# Side-chain substitutions in a minibinder against a bacterial non-canonical purine NTP pyrophosphatase

The target was a bacterial non-canonical purine NTP pyrophosphatase.

Target sequence: MKITYVTGNKFKVYTAEKYLNPLGFTIDSIKLDIPEIQADSIEDISVYSANIASKELNKAVLVNDSGLIIPALGDFPGPYSKYVEKTIKEDGILQLMQNQKNRDAYFLEVLVYKELDKEPKVFKSLTKGSISKNKKGTDGWSYDFIFIPEGSDKTLAEYTEDERYKFFDDEAYIKLADYIKKNQ

Starting binder sequence: MSDPIIEPPESEADRIAFILVSALRKNPEIARQVLELFAENGGVDEEFAQELAERKRRLRAKRERQ

Co-folded model of the target and the binder:
Amino acid sequence: MKITYVTGNKFKVYTAEKYLNPLGFTIDSIKLDIPEIQADSIEDISVYSANIASKELNKAVLVNDSGLIIPALGDFPGPYSKYVEKTIKEDGILQLMQNQKNRDAYFLEVLVYKELDKEPKVFKSLTKGSISKNKKGTDGWSYDFIFIPEGSDKTLAEYTEDERYKFFDDEAYIKLADYIKKNQ
Amino acid sequence: MSDPIIEPPESEADRIAFILVSALRKNPEIARQVLELFAENGGVDEEFAQELAERKRRLRAKRERQ
Repeated sequence: MKITYVTGNKFKVYTAEKYLNPLGFTIDSIKLDIPEIQADSIEDISVYSANIASKELNKAVLVNDSGLIIPALGDFPGPYSKYVEKTIKEDGILQLMQNQKNRDAYFLEVLVYKELDKEPKVFKSLTKGSISKNKKGTDGWSYDFIFIPEGSDKTLAEYTEDERYKFFDDEAYIKLADYIKKNQ
Repeated sequence: MSDPIIEPPESEADRIAFILVSALRKNPEIARQVLELFAENGGVDEEFAQELAERKRRLRAKRERQ
């Protein structure tokens, strides 16, 4: 079964292939020039992008957005995670967290599968953890230096790329695969 | 009851206004600290501050109409 994945990000394609190829899917990636938007949530951005991409390609599409959610900061940076990464960065996040006792955080990954004549279908994965007190590690970028995954006492950047995979789950991809198989 | 606001940003001031008024509307103290960090890192002069204030006003009015 073939999935049209609208992304120009090679890591997104590699990740999708890693989880979906064993489930009987091939990924056909297409880059579209979808306007950057701002919205209240990652889900809203993802649904908007899926609707635009499906209409433009005249077929079913998959899109993906992700972000860092920090409840003590009102879920900021949330949908602005990439903008924050480019501006105030992880150092800015640490400053905002200086006086926060609750350091809980999670990465939210949102997959949206949009079929032409159907409402968009949303699948989510959460990677739970906390914000460290200081930047730590040497292998990673941005929030990797300040995110301690649940079950660890180290930031993601204190692991190699190969070691970090164990902290992320495939729940959204499994549910996506089940949805597509059930509705064919 | 109000629809979410989903729109492209028109400028950097518009993007920051959206963060402060929409994403952080329930957390005014966090919003204040975020603005201070943007000012320290990006440089917020009086012209940018005036545009930011106008963009915040427009966005709040837009939310009230919906």

However reasonable they look, the structures and binding effects described here were computed, not measured.

## Round 1: arginine 15 to lysine, isoleucine 16 to leucine

Changing binder arginine 15 to lysine and isoleucine 16 to leucine weakened predicted binding relative to the starting design, which remained the reference. In the binder's first helix, Arg15 had formed a salt bridge with target Glu36 and rested against target Tyr83, which Ile16 only grazed. The variant could not be placed reliably. Lysine keeps the charge but may reach Glu36 less well, although either substitution could have been responsible.

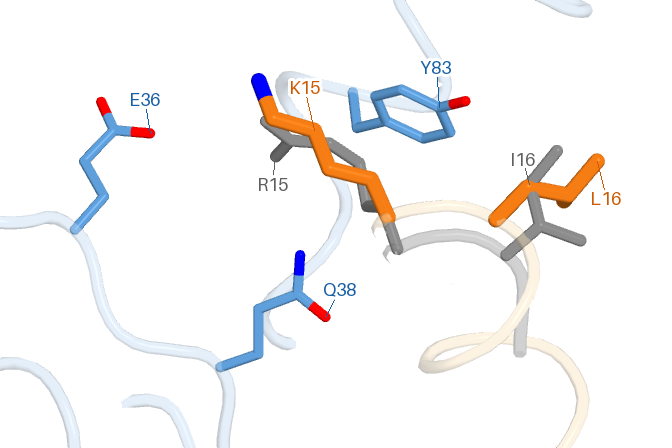
Arginine 15 to lysine and isoleucine 16 to leucine, with old side chains gray, new ones orange, and target Glu36, Gln38 and Tyr83 blue. Each close-up shows one of several predicted models, with close polar atoms joined by dashes; the text counts only contacts that most of the models share.

## Round 2: leucine 37 to histidine

The substitution of leucine 37 to histidine, in the binder's second helix, underperformed badly in silico. Leucine had nestled among target Ile88, Gly92, Gln95 and Leu96. No dependable pose emerged for histidine, whose polar ring probably suited this largely nonpolar patch poorly.

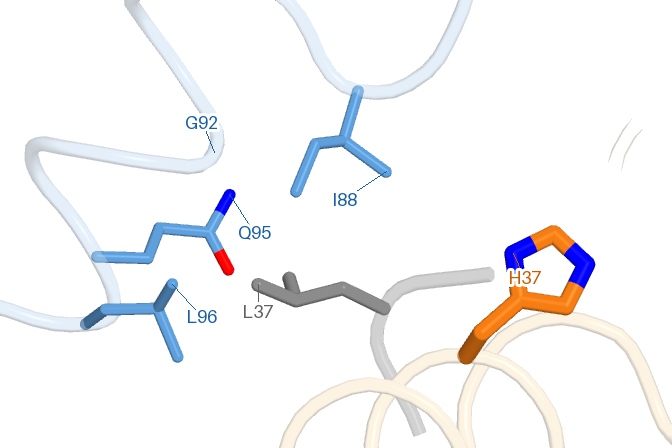
Leucine 37 to histidine, overlaid on the reference pose beside target Ile88, Gly92, Gln95 and Leu96.

## Round 3: proline 4 to glutamate, phenylalanine 18 to arginine

Predicted binding was weaker after changing proline 4 to glutamate and phenylalanine 18 to arginine. Pro4, in the binder's opening loop, had touched target Asp44, while Phe18 in the first helix had covered target Gln38, Ala39 and Tyr80. The new arrangement was uncertain, but repulsion from Asp44 and lost aromatic packing were both plausible costs.

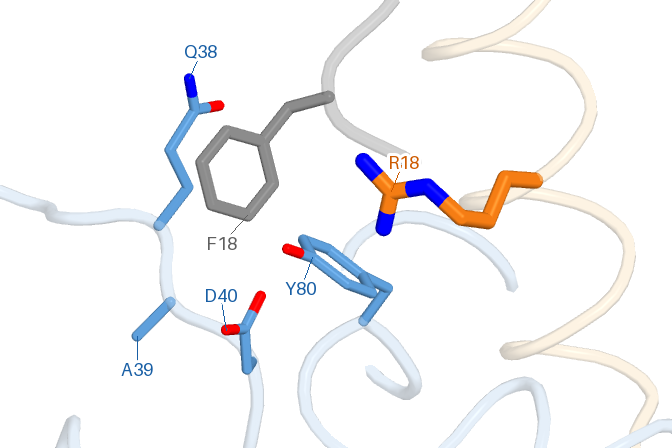
Phenylalanine 18 to arginine, overlaid on the reference pose near target Gln38, Ala39, Asp40 and Tyr80.

## Round 4: aspartate 14 to glutamine

Taking aspartate 14 to glutamine produced a binder that underperformed the reference in silico. This first-helix aspartate had only brushed target Gln38, and the variant had no trustworthy pose, so the contacts did not explain the loss.

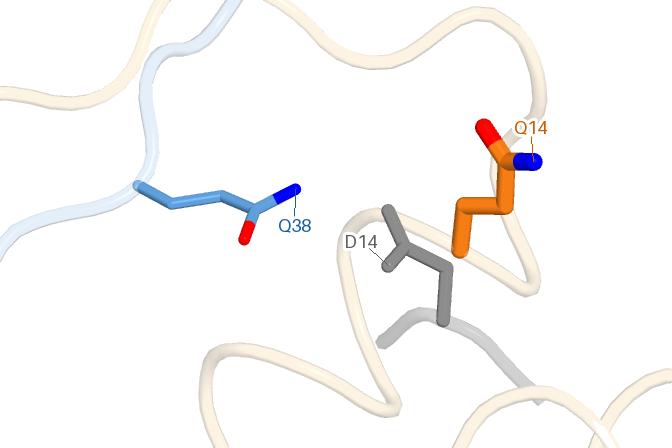
Aspartate 14 to glutamine beside target Gln38.

## Round 5: isoleucine 6 to histidine, phenylalanine 18 to glycine

Together, isoleucine 6 to histidine and phenylalanine 18 to glycine made predicted binding much weaker. From the binder's opening loop, Ile6 had lain against target Ile37, Ala39, Asp44 and Tyr48. Histidine added polarity there, while glycine removed the Phe18 ring and may have loosened the helix. The variant's placement was unresolved, and the two effects could not be separated.

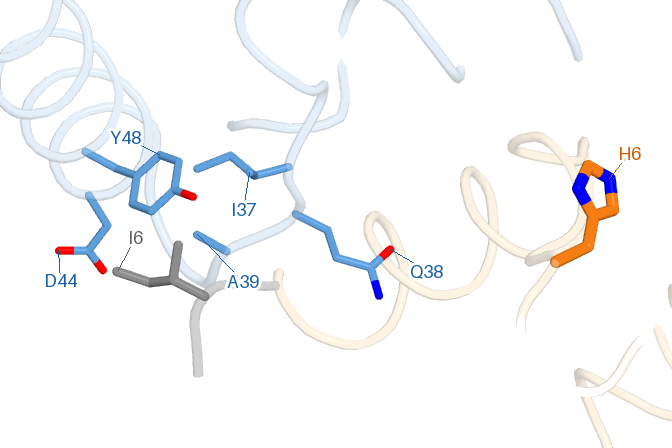
Isoleucine 6 to histidine, overlaid on the reference pose near target Ile37, Ala39, Asp44 and Tyr48.

## Round 6: arginine 15 to tyrosine

On its own, arginine 15 to tyrosine weakened predicted binding. Tyrosine still leaned on target Tyr83 but could not replace the salt bridge to target Glu36. The binder shifted, gaining a salt bridge from its Arg25 to target Asp40 while losing loop contacts, including the backbone hydrogen bond between its Glu7 and target Gln38. The cost may therefore have extended beyond the missing charge pair.

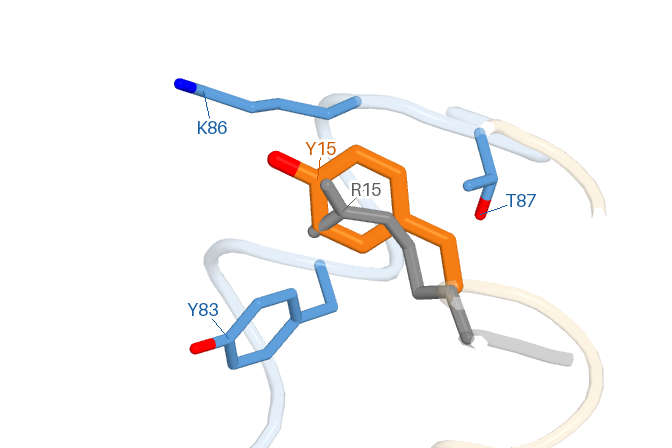
Arginine 15 to tyrosine, with the old binder overlaid on the new pose near target Tyr83, Lys86 and Thr87.

## Round 7: proline 4 to arginine, isoleucine 6 to valine

The variant combining proline 4 to arginine with isoleucine 6 to valine underperformed in silico. Both original binder residues had touched target Asp44. Arginine might in principle pair with that acid, but no reliable pose supported this. Losing proline's rigidity or isoleucine's extra carbon may have loosened the loop's hold.

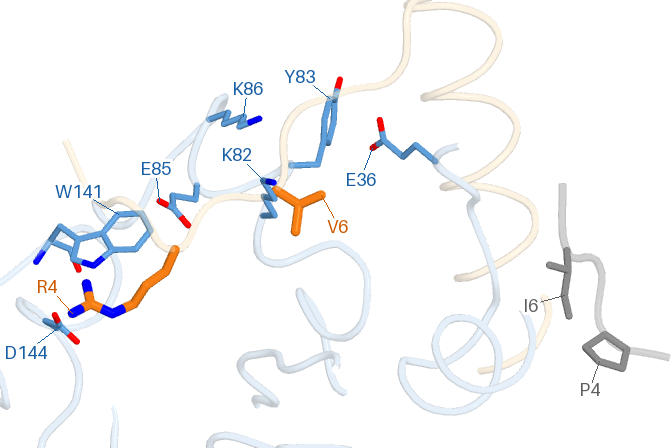
Proline 4 to arginine and isoleucine 6 to valine, overlaid on the reference pose, with target residues including Glu36, Lys82, Tyr83 and Trp141.

## Round 8: isoleucine 19 to tryptophan, isoleucine 30 to tyrosine

Much weaker predicted binding followed from isoleucine 19 to tryptophan and isoleucine 30 to tyrosine. Binder Ile19, in the first helix, had fitted among target Phe76, Tyr80 and Tyr83, and binder Ile30, in the second, had met target Leu73. One or both larger rings probably crowded these sites, though no convincing complex was available to confirm it.

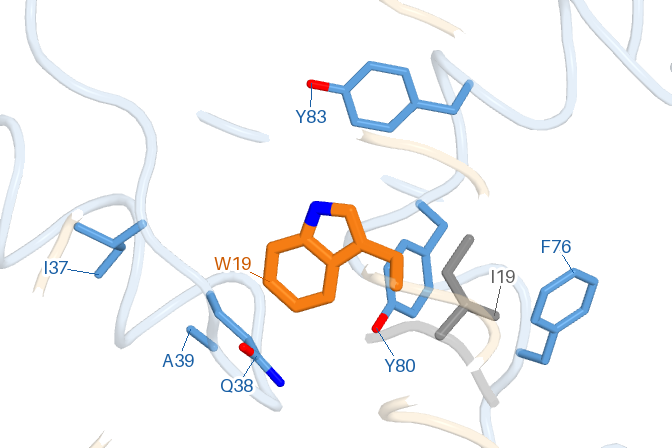
Isoleucine 19 to tryptophan among target residues including Phe76, Tyr80 and Tyr83.

## Round 9: leucine 37 to aspartate, phenylalanine 38 to tyrosine

Changing leucine 37 to aspartate and phenylalanine 38 to tyrosine made the binder underperform by a wide margin in silico. These second-helix neighbours had shared target Ile88, with Phe38 also reaching target Tyr83 and Thr87. The variant found no clear pose. Burying a carboxylate was a likely penalty, consistent with round 2, but the added hydroxyl was never tested alone.

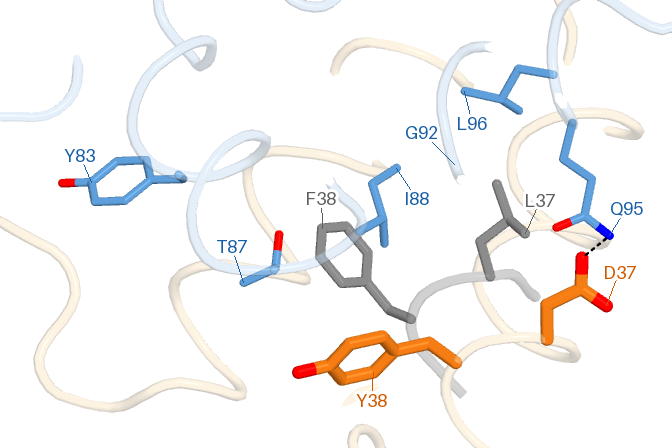
Leucine 37 to aspartate and phenylalanine 38 to tyrosine near target Tyr83, Thr87, Ile88 and Leu96.

## Round 10: isoleucine 5 to phenylalanine, phenylalanine 18 to valine

Predicted binding was far weaker with isoleucine 5 to phenylalanine and phenylalanine 18 to valine. Binder Ile5 had only skimmed the target loop from Gln38 to Asp40, whereas binder Phe18 had bridged that loop and target Tyr80. Valine may have been too short to do the same, although the uncertain pose and second substitution left this open.

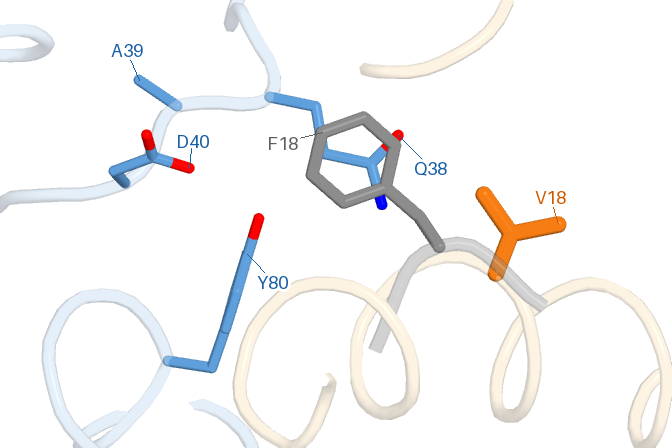
Phenylalanine 18 to valine near target Gln38, Ala39, Asp40 and Tyr80.

## Round 11: glutamate 12 to tyrosine, aspartate 14 to threonine

Glutamate 12 to tyrosine with aspartate 14 to threonine left predicted binding about level, and the starting design stayed the reference. Binder Glu12 had hydrogen-bonded to target Tyr83, but neither new residue kept a steady contact. The binder shifted and lost packing from its Pro4 and Ile6. New contacts, including its Ile16 against target Tyr83 and its Arg25 paired with target Asp40, may have compensated.

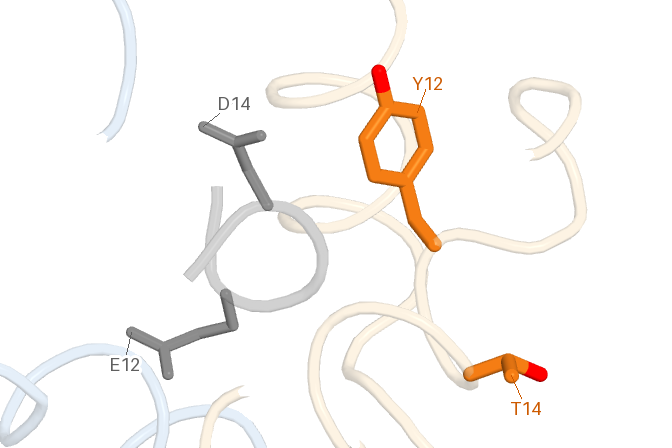
Glutamate 12 to tyrosine and aspartate 14 to threonine, with the old binder overlaid on the new pose and no target residue close enough to draw.

## Round 12: asparagine 41 to valine

Asparagine 41 to valine outperformed the starting design in silico and became the reference. In the binder's second helix, asparagine had scarcely reached target Ile88, whereas valine settled against both Thr87 and Ile88. It probably extended the nonpolar surface formed by binder Leu37 and Phe38. Elsewhere, binder Asp14 gained a hydrogen bond to target Gln38, and binder Leu37 lost touch with target Gln95.

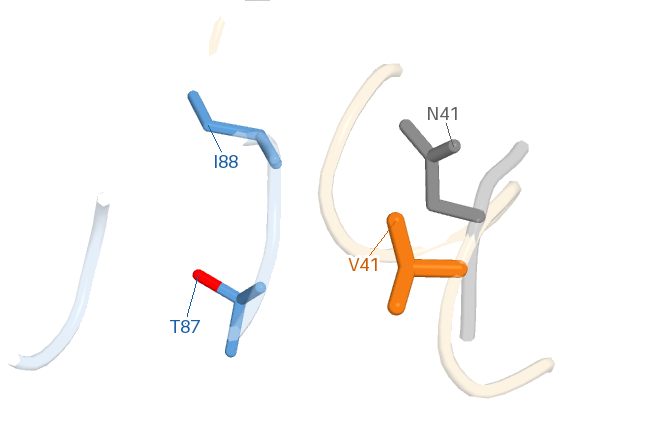
Asparagine 41 to valine beside target Thr87 and Ile88.

## Round 13: leucine 37 to phenylalanine, arginine 63 to alanine

Against this reference, leucine 37 to phenylalanine and arginine 63 to alanine gave much weaker predicted binding and were dropped. Binder Leu37 had fitted against target Ile88, Gly92 and Leu96, while Arg63 in the binder's third helix had formed a salt bridge with target Asp40. With no reliable pose, crowding by the ring and loss of the charge pair both remained possible causes.

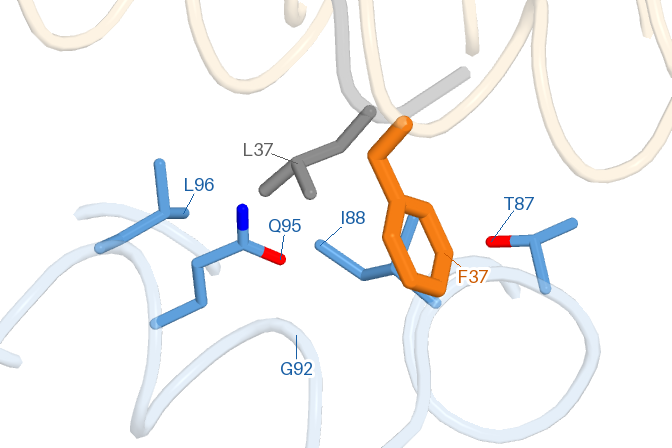
Leucine 37 to phenylalanine near target Thr87, Ile88, Gly92, Gln95 and Leu96.

## Round 14: alanine 23 to leucine, leucine 24 to arginine

Predicted binding grew stronger with alanine 23 to leucine and leucine 24 to arginine, so both joined Val41 in the reference. In the binder's first helix, Ala23 had touched target Tyr80 and Leu24 had touched target Phe76. Afterwards Leu23 covered target Gly74 and Phe76, Arg24 made no lasting contact, and binder Ser22 gained a hydrogen bond to target Tyr80. Leu23 appeared to take over its neighbour's packing role, but neither substitution was tested alone.

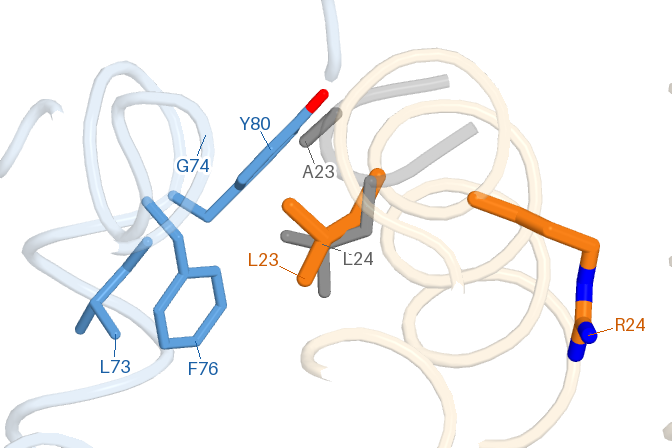
Alanine 23 to leucine and leucine 24 to arginine near target Leu73, Gly74, Phe76 and Tyr80.

## Round 15: arginine 15 to methionine, asparagine 27 to methionine

The pairing of arginine 15 to methionine and asparagine 27 to methionine greatly underperformed the reference in silico. Binder Met15 stayed against target Tyr83 but lacked the salt bridge to Glu36. In a binder loop, Met27 touched target Gly74, where asparagine had hydrogen-bonded to the backbone of target Ala72. The opening loop also lost its contacts with target Asp44. Nonpolar packing apparently did not repay these losses.

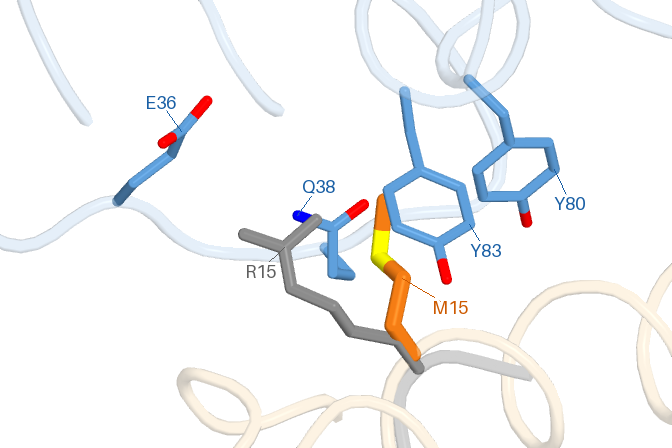
Arginine 15 to methionine near target Glu36, Gln38, Tyr80 and Tyr83.

## Round 16: proline 9 to valine, arginine 15 to glutamine

Predicted binding was essentially unchanged by proline 9 to valine and arginine 15 to glutamine, and neither was kept. Binder Gln15 retained contact with target Tyr83 but gave up the salt bridge. Binder Pro9 had touched target Ile37, while Val9 lay along target Glu36, Ile37 and Gln38 and made a backbone hydrogen bond with Glu36. Unlike proline, valine has a backbone NH to donate, and the new pairing may have offset the loss of arginine.

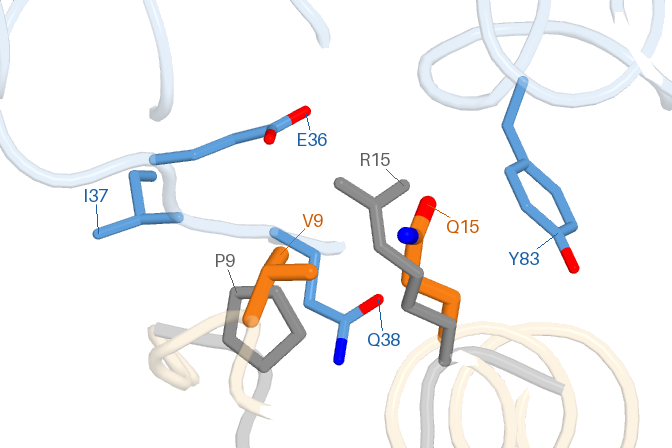
Proline 9 to valine and arginine 15 to glutamine near target Glu36, Ile37, Gln38 and Tyr83.

## Round 17: proline 8 to isoleucine, valine 44 to methionine

With proline 8 to isoleucine and valine 44 to methionine, both in loops, the binder outperformed the reference in silico and replaced it. Pro8 had grazed target Glu36, Ile37 and Gln38, and Ile8 made similarly faint contact with Glu36, Ile37 and Tyr48. Binder position 44 had no steady contact before or after. Binder Pro9 gained packing against target Gln38, but the contacts did not clearly explain the improvement.

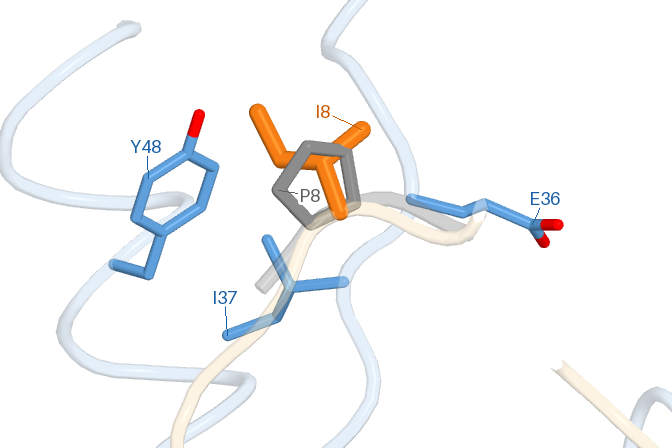
Proline 8 to isoleucine near target Glu36, Ile37 and Tyr48.

## The final design and what the target wants

The best design came from round 17 and carried Ile8, Leu23, Arg24, Val41 and Met44. Its predicted binding was far stronger than the starting design's, and its interface was modelled with confidence.

Final binder sequence: MSDPIIEIPESEADRIAFILVSLRRKNPEIARQVLELFAEVGGMDEEFAQELAERKRRLRAKRERQ

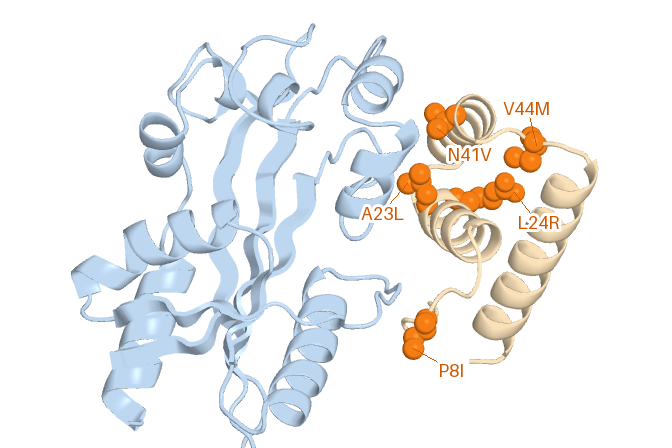
The final complex, with the target pale blue, the binder pale orange and side chains that differ from the start as orange spheres.

The predictions favored a nonpolar second helix, with binder Val34, Leu37, Phe38 and Val41 covering the target surface around Thr87, Ile88 and Leu96. Single substitutions gave the clearest support to leucine at 37 and valine at 41. On the first helix, they favored aromatic Phe18 and aliphatic Ile19 and Leu23 around target Phe76, Tyr80 and Tyr83, although that evidence came from paired substitutions.

Along the target loop from Glu36 to Asp40, the favored design combined nonpolar packing from binder Ile6, a backbone hydrogen bond from Glu7, and salt bridges from Arg15 and Arg63. Arg15 was replaced without a predicted cost only when Val9 supplied another bond to target Glu36.

The predictions argued against polar or charged residues at binder position 37 and, less directly, against replacing Phe18, putting large rings at 19, 30 or 37, or giving up polar contacts without a substitute.